# Shaping a minibinder against Bifidobacterium RelE

The surface covered by this binder combines an exposed strand edge with the neighboring helices, where nonpolar side chains lie among charged ones. It belongs to RelE, the toxin of a Bifidobacterium addiction module. The 71-residue minibinder lays a strand along that edge and a helix beside it.

Target sequence: MNSELRRIAFTPEYLQDLKRLKKKHVDVHAIDAAVRAIMQRETSLLATKYRDHALGGQWRGFRELHISGDWLLIYCINDDALTLVLTRTGSHDRLLSSRVDARTIRGYRRL

Starting binder: SAYLIEVFLPEGASDPLALAEALLDLTPEELVRFREILRERPPGAPLSAAEIERIVKRVAEEAKAEVARRQ

Predicted structure:
């Protein structure tokens, strides 16, 4: 039987991203369904509806999915701790800029 | 970890957005205090929405009282 994720973690940047989206009047409730799919390990739904896939480069170890259109959710899963880490959310250009500090990204994966 | 807000989700319920929304207006210092209060809870204890609101309110009141004492 697959272990269910039992914990969730937010980065401070994820919280700021969410606040920014709410200030722009984005309907952030769309995040709920995507997070539920991750938590319940709905692999087929993630692959099809959300176009979920692994990231490379400095984001190695993270995944991204598409909430809708250009709106991304970046996350990782620490299987040993059964923890989902909600890392960033927002537009592709904002999140995948080449100026992201690699040390900051590594900090997101600390257990 | 210093970068993460970790919580245990209630069994049979998952509302990570509501949890994140409750935390949005906390300062970095208030977020640290919030995490400290969570760690005082029994390991693995689920966290209800009502309890989250109570803790957020407590953290905000503690911060306000601390500022007042220092002025």
């Amino acid at each position: 039987m697959n272990s269910e994720l039992r914990r969730i973690a937010f980065t401070p940047e994820y919280l700021q991203d969410l606040k920014r989206l709410k200030k722009k009047h984005v309907d952030v409730h769309a995040i709920d369904a995507a997070v539920r799919a991750i938590m319940q390990r709905e692999t087929s739904l993630l692959a099809t509806k959300y176009r979920d896939h692994a990231l490379g480069g400095q984001w190695r170890g993270f995944r991204e999915l598409h909430i809708s259109g250009d709106w991304l959710l970046i996350y990782c899963i620490n299987d040993d701790a059964l923890t989902l880490v909600l890392t960033r959310t927002g537009s592709h250009d904002r999140l995948l800029s080449s100026r992201v500090d690699a040390r900051t990204i590594r900090g997101y994966r600390r257990l | 970890s210093a970068y993460l807000i970790e919580v245990f989700l209630p069994e049979g319920a998952s509302d990570p957005l509501a949890l994140a929304e409750a935390l949005l207006d906390l300062t970095p210092e208030e977020l640290v205090r919030f995490r400290e209060i969570l760690r005082e809870r029994p390991p693995g204890a689920p966290l209800s929405a009502a309890e989250i609101e109570r803790i957020v309110k407590r953290v905000a009141e503690e911060a306000k009282a601390e500022v007042a004492r220092r002025q």

Nothing here is measured in a lab: every structure and every effect comes from a computational prediction. Each step makes substitutions in the best design so far, and they are carried forward only if the variant ranks higher.

## V7L

Is V7L worth synthesizing for tighter binding? Probably not, as predicted binding is about the same. The binder's Val7 pairs with target Ile8 through a backbone hydrogen bond, which leucine keeps. The longer side chain also reaches target Phe10, with no evident benefit.

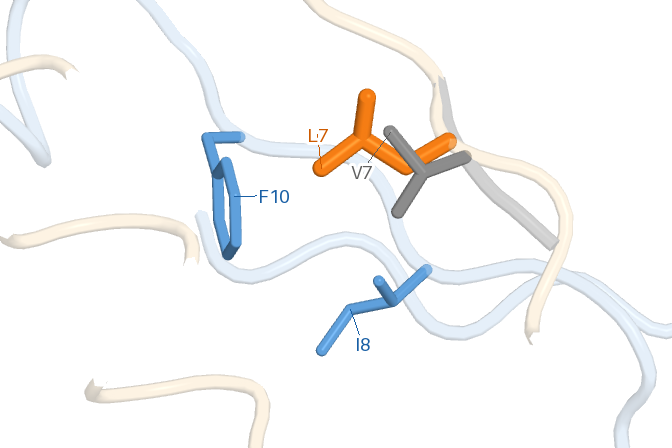
V7L beside target Ile8 and Phe10, with the old side chain gray, the new one orange and target residues blue. Only one of the repeated predictions is pictured each time, with dashes for its possible hydrogen bonds; the text counts only contacts that most of the models share.

## Y3F, E11P and L19Y

How should this variant rank against the best design so far? Above it in predicted binding, so all three substitutions are kept. The binder's Tyr3 only grazes the target, whereas Phe3 settles against target Pro12. Pro11 brushes target Arg6, where Glu11 has no lasting contact, and Tyr19 takes over from leucine against target Phe10. Better ring packing or a stiffer loop could help, but their contributions cannot be separated.

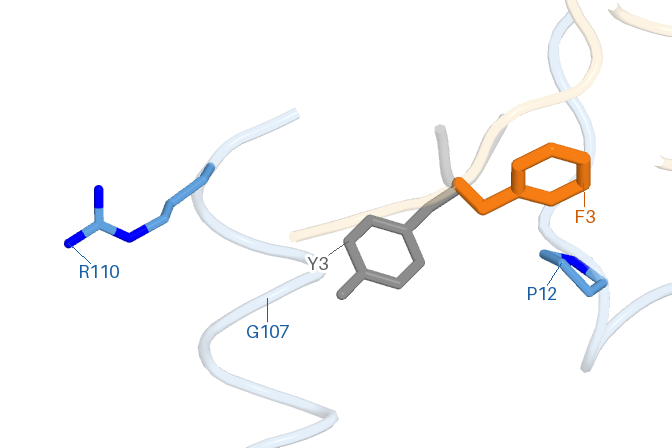
Y3F with target Pro12, Gly107 and Arg110.

## F3E, L24F and L31N

Should these go into an affinity-maturation round? No, they are predicted to undermine binding severely. Beforehand, the binder's Phe3 rests on target Pro12, its Leu24 on target Leu15, Leu18 and Lys22, and its Leu31 on target Leu15. The variant has no reliable docked position. Making two nonpolar contacts polar while enlarging a third is a plausible cause.

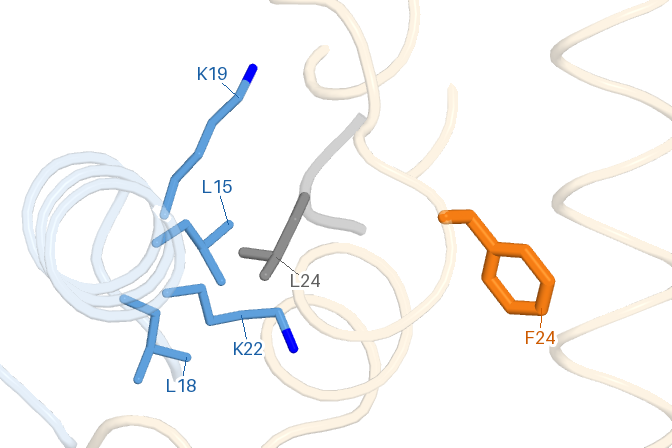
L24F laid onto the earlier design's pose, with target Leu15, Leu18, Lys19 and Lys22.

## F8Y

After F8Y, does the binder hold on more or less avidly? Apparently neither, according to the prediction. Both rings at this binder strand position lie against target Arg7, so the added hydroxyl seems to matter little.

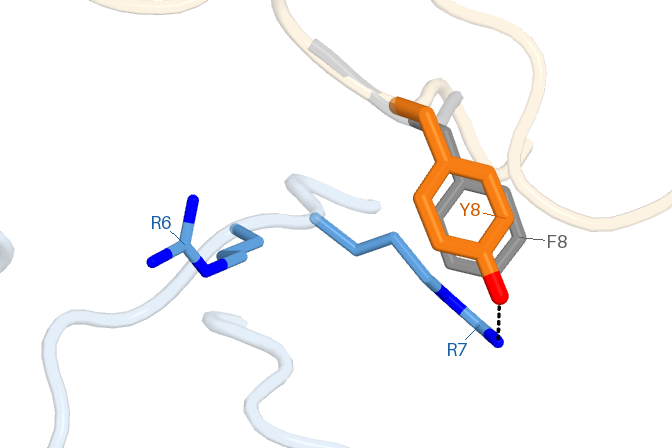
F8Y with target Arg6 and Arg7.

## A20V

Would A20V be worth making? No, it is predicted to bind worse. Ala20, in the binder's first helix, sits against target Phe10. Valine touches target Leu18 as well, but the binder's Leu17 loses its own contact with that residue. The branched side chain may crowd a spot that alanine already fills.

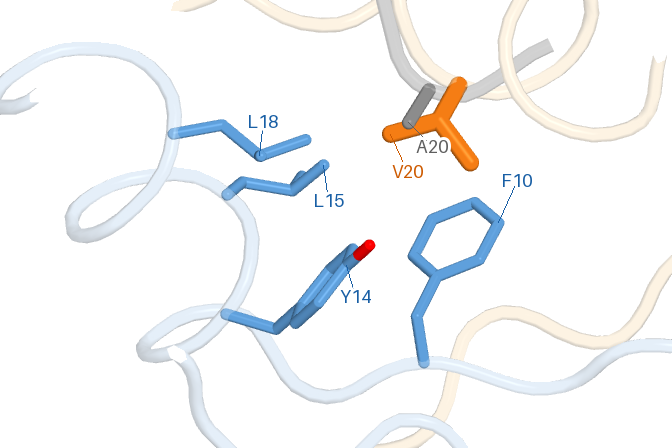
A20V with target Phe10, Tyr14, Leu15 and Leu18.

## V7W, L17Y and L24D

Where does this combination rank? Far below the best design so far, with no dependable pose predicted. Before the change, the binder's Val7 pairs with target Ile8, while its Leu17 and Leu24 flank target Leu18. Two bulky rings and a charge on a nonpolar patch could each disturb that fit.

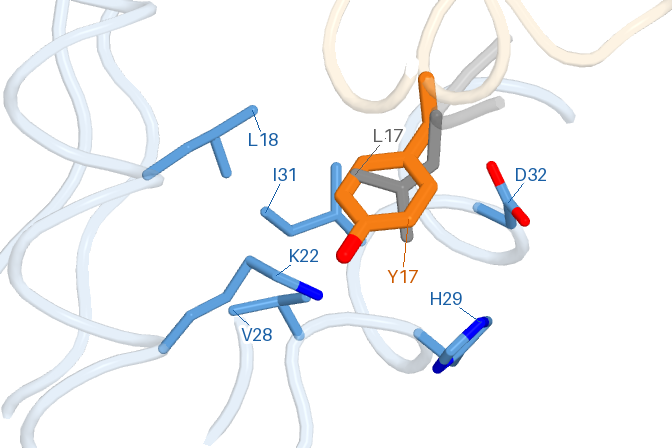
L17Y laid onto the earlier design's pose, with target Leu18, Val28, His29 and Asp32.

## D15S

Does D15S belong in a maturation round? Yes, it is predicted to boost binding greatly, and it is carried forward. Asp15, in the loop just before the binder's first helix, puts a negative charge near target Asp32. Serine is neutral and hydrogen-bonds to that aspartate, while the binder's Pro16 trades contact with target Ile8 for Arg36. Replacing repulsion with a hydrogen bond is the likely explanation.

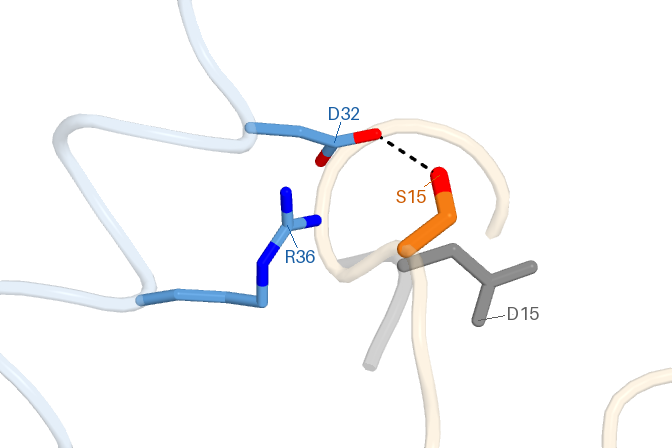
D15S with target Asp32 and Arg36.

## L9I, S15E and L17V

Do these make the binder more or less avid? Much less, the model suggests. Glu15 gives up serine's hydrogen bond and returns a negative charge to the vicinity of target Asp32. The binder's Ile9 keeps its backbone pairing but loses target Met39, and its Val17 loses target Leu18 while gaining Ile31. The charge fits the previous step's lesson, though the altered packing may share the blame.

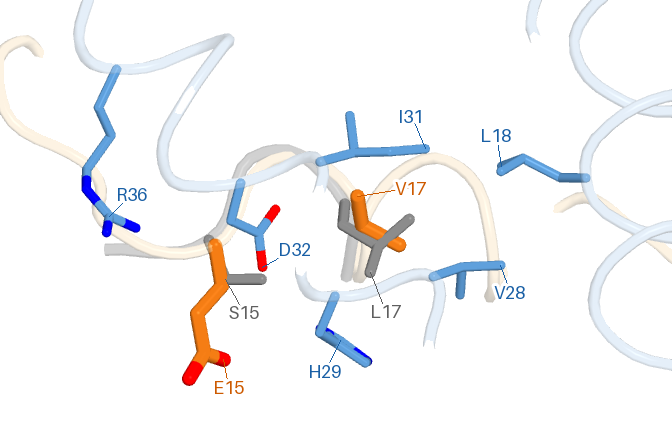
L17V and S15E with target Leu18, Val28, Ile31, Asp32 and Arg36.

## V7E, L9D and L24Q

Is this trio worth synthesizing? No, predicted binding is far worse. The binder's Glu7 forms a salt bridge with target Arg6, but the backbone bonds from binder positions 5, 7 and 9 disappear and the pose shifts. Gln24 touches and hydrogen-bonds to target Leu15, yet loses leucine's contacts with target Leu18, Lys19 and Lys22. New polar bonds seem a poor exchange for strand pairing and nonpolar packing.

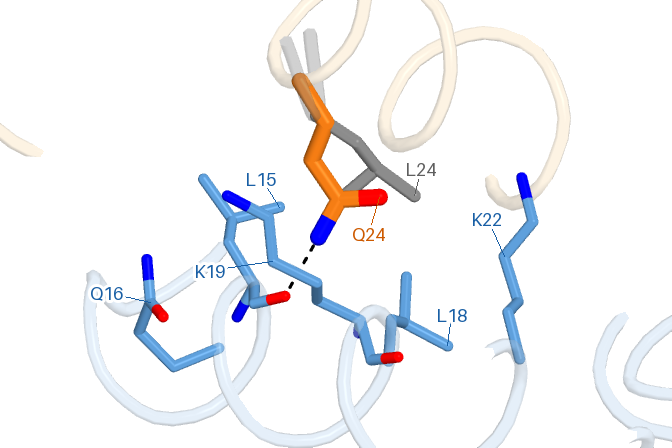
L24Q with target Leu15, Leu18, Lys19 and Lys22.

## P46E

How does P46E compare with the best design so far? It ranks lower in predicted binding. Pro46 lies in a binder loop with no steady hold on the target, and glutamate adds a salt bridge to target Arg6. That contact does not explain the decline; perhaps the loop needs proline's rigidity.

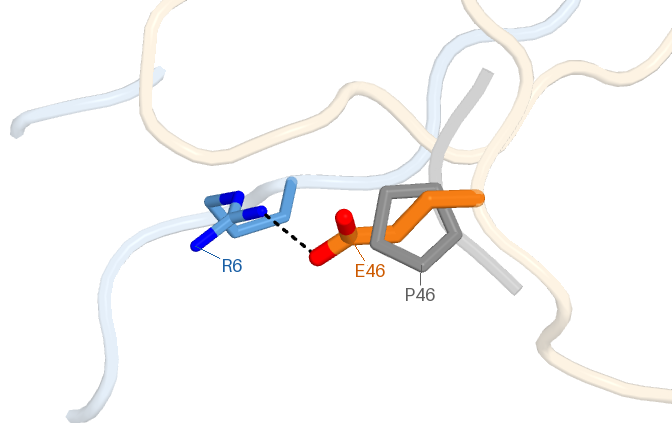
P46E with target Arg6.

## I5L, P16V and Y19I

Should maturation include these? No, they are expected to weaken binding sharply. The binder's Leu5 keeps the backbone bond to target Phe10 but loses isoleucine's packing there, while Ile19 still touches that ring. Replacing the binder's Pro16 with valine retains target Val35 but exchanges Arg36 and Met39 for Ile8 and Phe10. The binder's Ser14 also loses its backbone bond to target Arg36, so the start of the helix may sit less well.

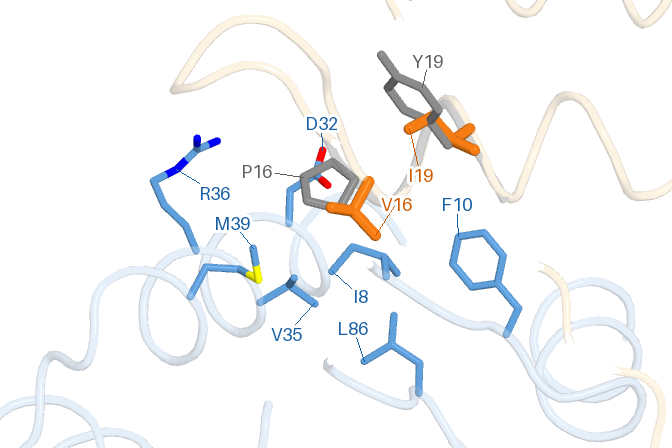
P16V and Y19I with target Ile8, Phe10, Val35, Arg36 and Met39.

## A13V, S14E and P28R

Is binding more or less avid after these substitutions? More avid, by prediction, and all three are retained. The binder's Val13 now grazes target Glu4 and Arg36, its Arg28 grazes target Pro12, and its Glu14 keeps serine's backbone bond to target Arg36. Along the binder's strand, hydrogen bonds appear to target Thr83 and Arg6, although some packing is lost elsewhere. These scattered changes point to no single cause.

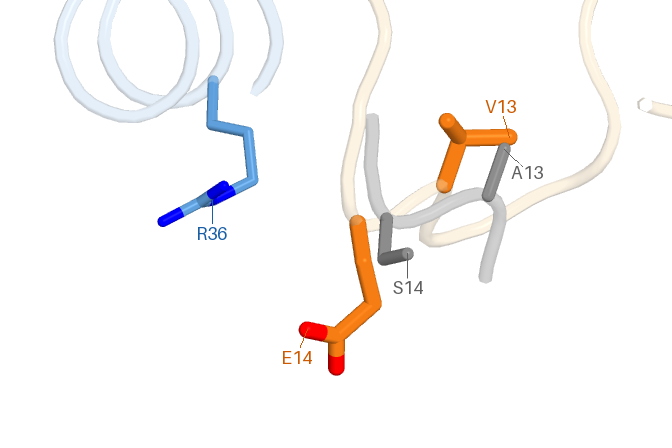
S14E and A13V with target Arg36.

## F8M, A20G and L23H

Would this variant repay synthesis? No, it is modelled to bind far worse. The binder's Met8 keeps phenylalanine's contacts with target Arg6 and Arg7. However, its Gly20 only skims target Phe10, and His23 loses leucine's contact with that ring altogether. Uncovering the ring probably costs something, and glycine may also destabilize the helix.

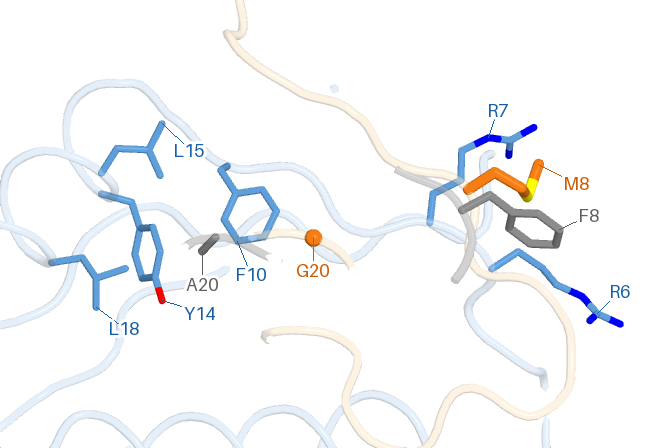
F8M and A20G with target Arg6, Arg7, Phe10 and Leu18.

## F3S, E6Q and P10S

Where should these substitutions place the binder? Far below the best design so far in predicted binding. The binder's Ser3 still touches target Pro12, with much less surface than phenylalanine offers. Position 6 switches its hydrogen bond from target Thr83 to Arg7, and position 10 loses its faint contact with target Arg6. Thinner packing and a looser loop may both contribute.

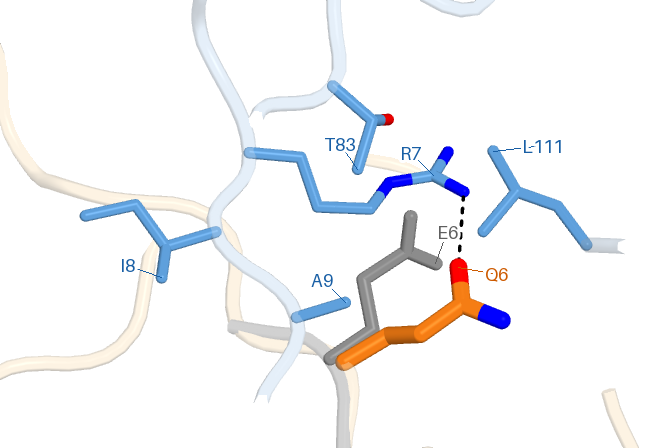
E6Q with target Arg7, Ala9 and Thr83.

## E14S, T27S and A63S

Should these enter the maturation round? They are optional, since predicted binding hardly moves, and they are left out. Binder position 14 bonds to target Arg36 through its backbone with either side chain, and positions 27 and 63 make no steady contact before or after. Glu14 therefore seems dispensable.

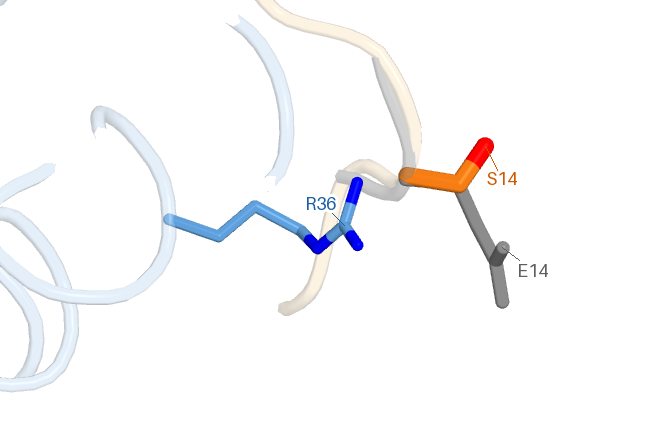
E14S with target Arg36.

## L4R, E14Q and L24M

Is the binder more or less avid with these? Neither, it appears from the model, so they are not kept. At binder position 4, arginine loses target Thr11 but hydrogen-bonds to the backbone of target Leu111. Gln14 preserves the backbone bond to target Arg36. Met24 loses target Leu15 yet still covers Leu18, Lys19 and Lys22, suggesting that a flexible nonpolar chain can stand in for leucine.

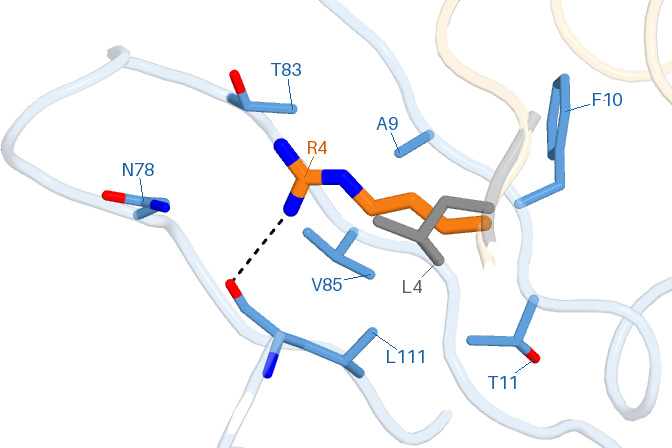
L4R with target Ala9, Thr11 and Leu111.

## The resulting design

The best design overall carries Y3F, E11P, A13V, S14E, D15S, L19Y and P28R. It is predicted to bind far better than the start, with a confidently modelled interface.

Final binder: SAFLIEVFLPPGVESPLAYAEALLDLTREELVRFREILRERPPGAPLSAAEIERIVKRVAEEAKAEVARRQ

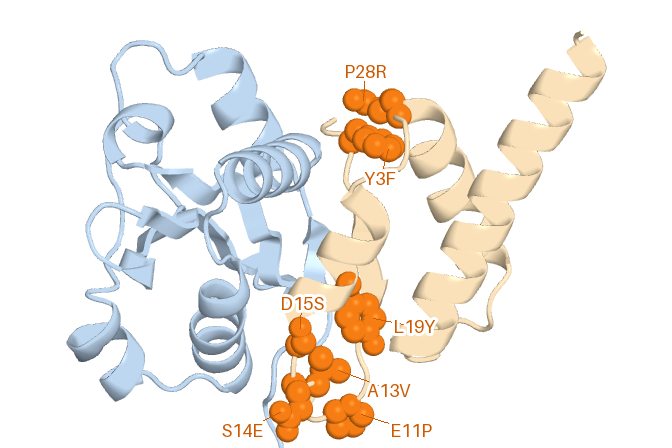
The whole final complex, with the target pale blue, the binder pale orange and side chains that differ from the start as orange spheres.

## What this target wants

The predictions favor a strand whose binder positions 5, 7 and 9 pair with target Phe10, Ile8 and Arg6, with nonpolar side chains at those positions. They also favor nonpolar cover for target Phe10 from binder Tyr19, Leu23 and a small Ala20, with Leu17 and Leu24 around target Leu18. Binder Phe3 and Pro16 look worth keeping, though these preferences mostly rest on grouped substitutions.

The clearest single preference is a small, neutral hydrogen-bond donor, serine, at binder position 15 facing target Asp32. Position 14 tolerates several polar side chains, and position 8 accepts either phenylalanine or tyrosine.

The predictions argue against negative charge at binder position 15, extra bulk at 20 and polar replacements in the nonpolar patch. A new salt bridge to target Arg6 is not in itself a reason to expect tighter binding.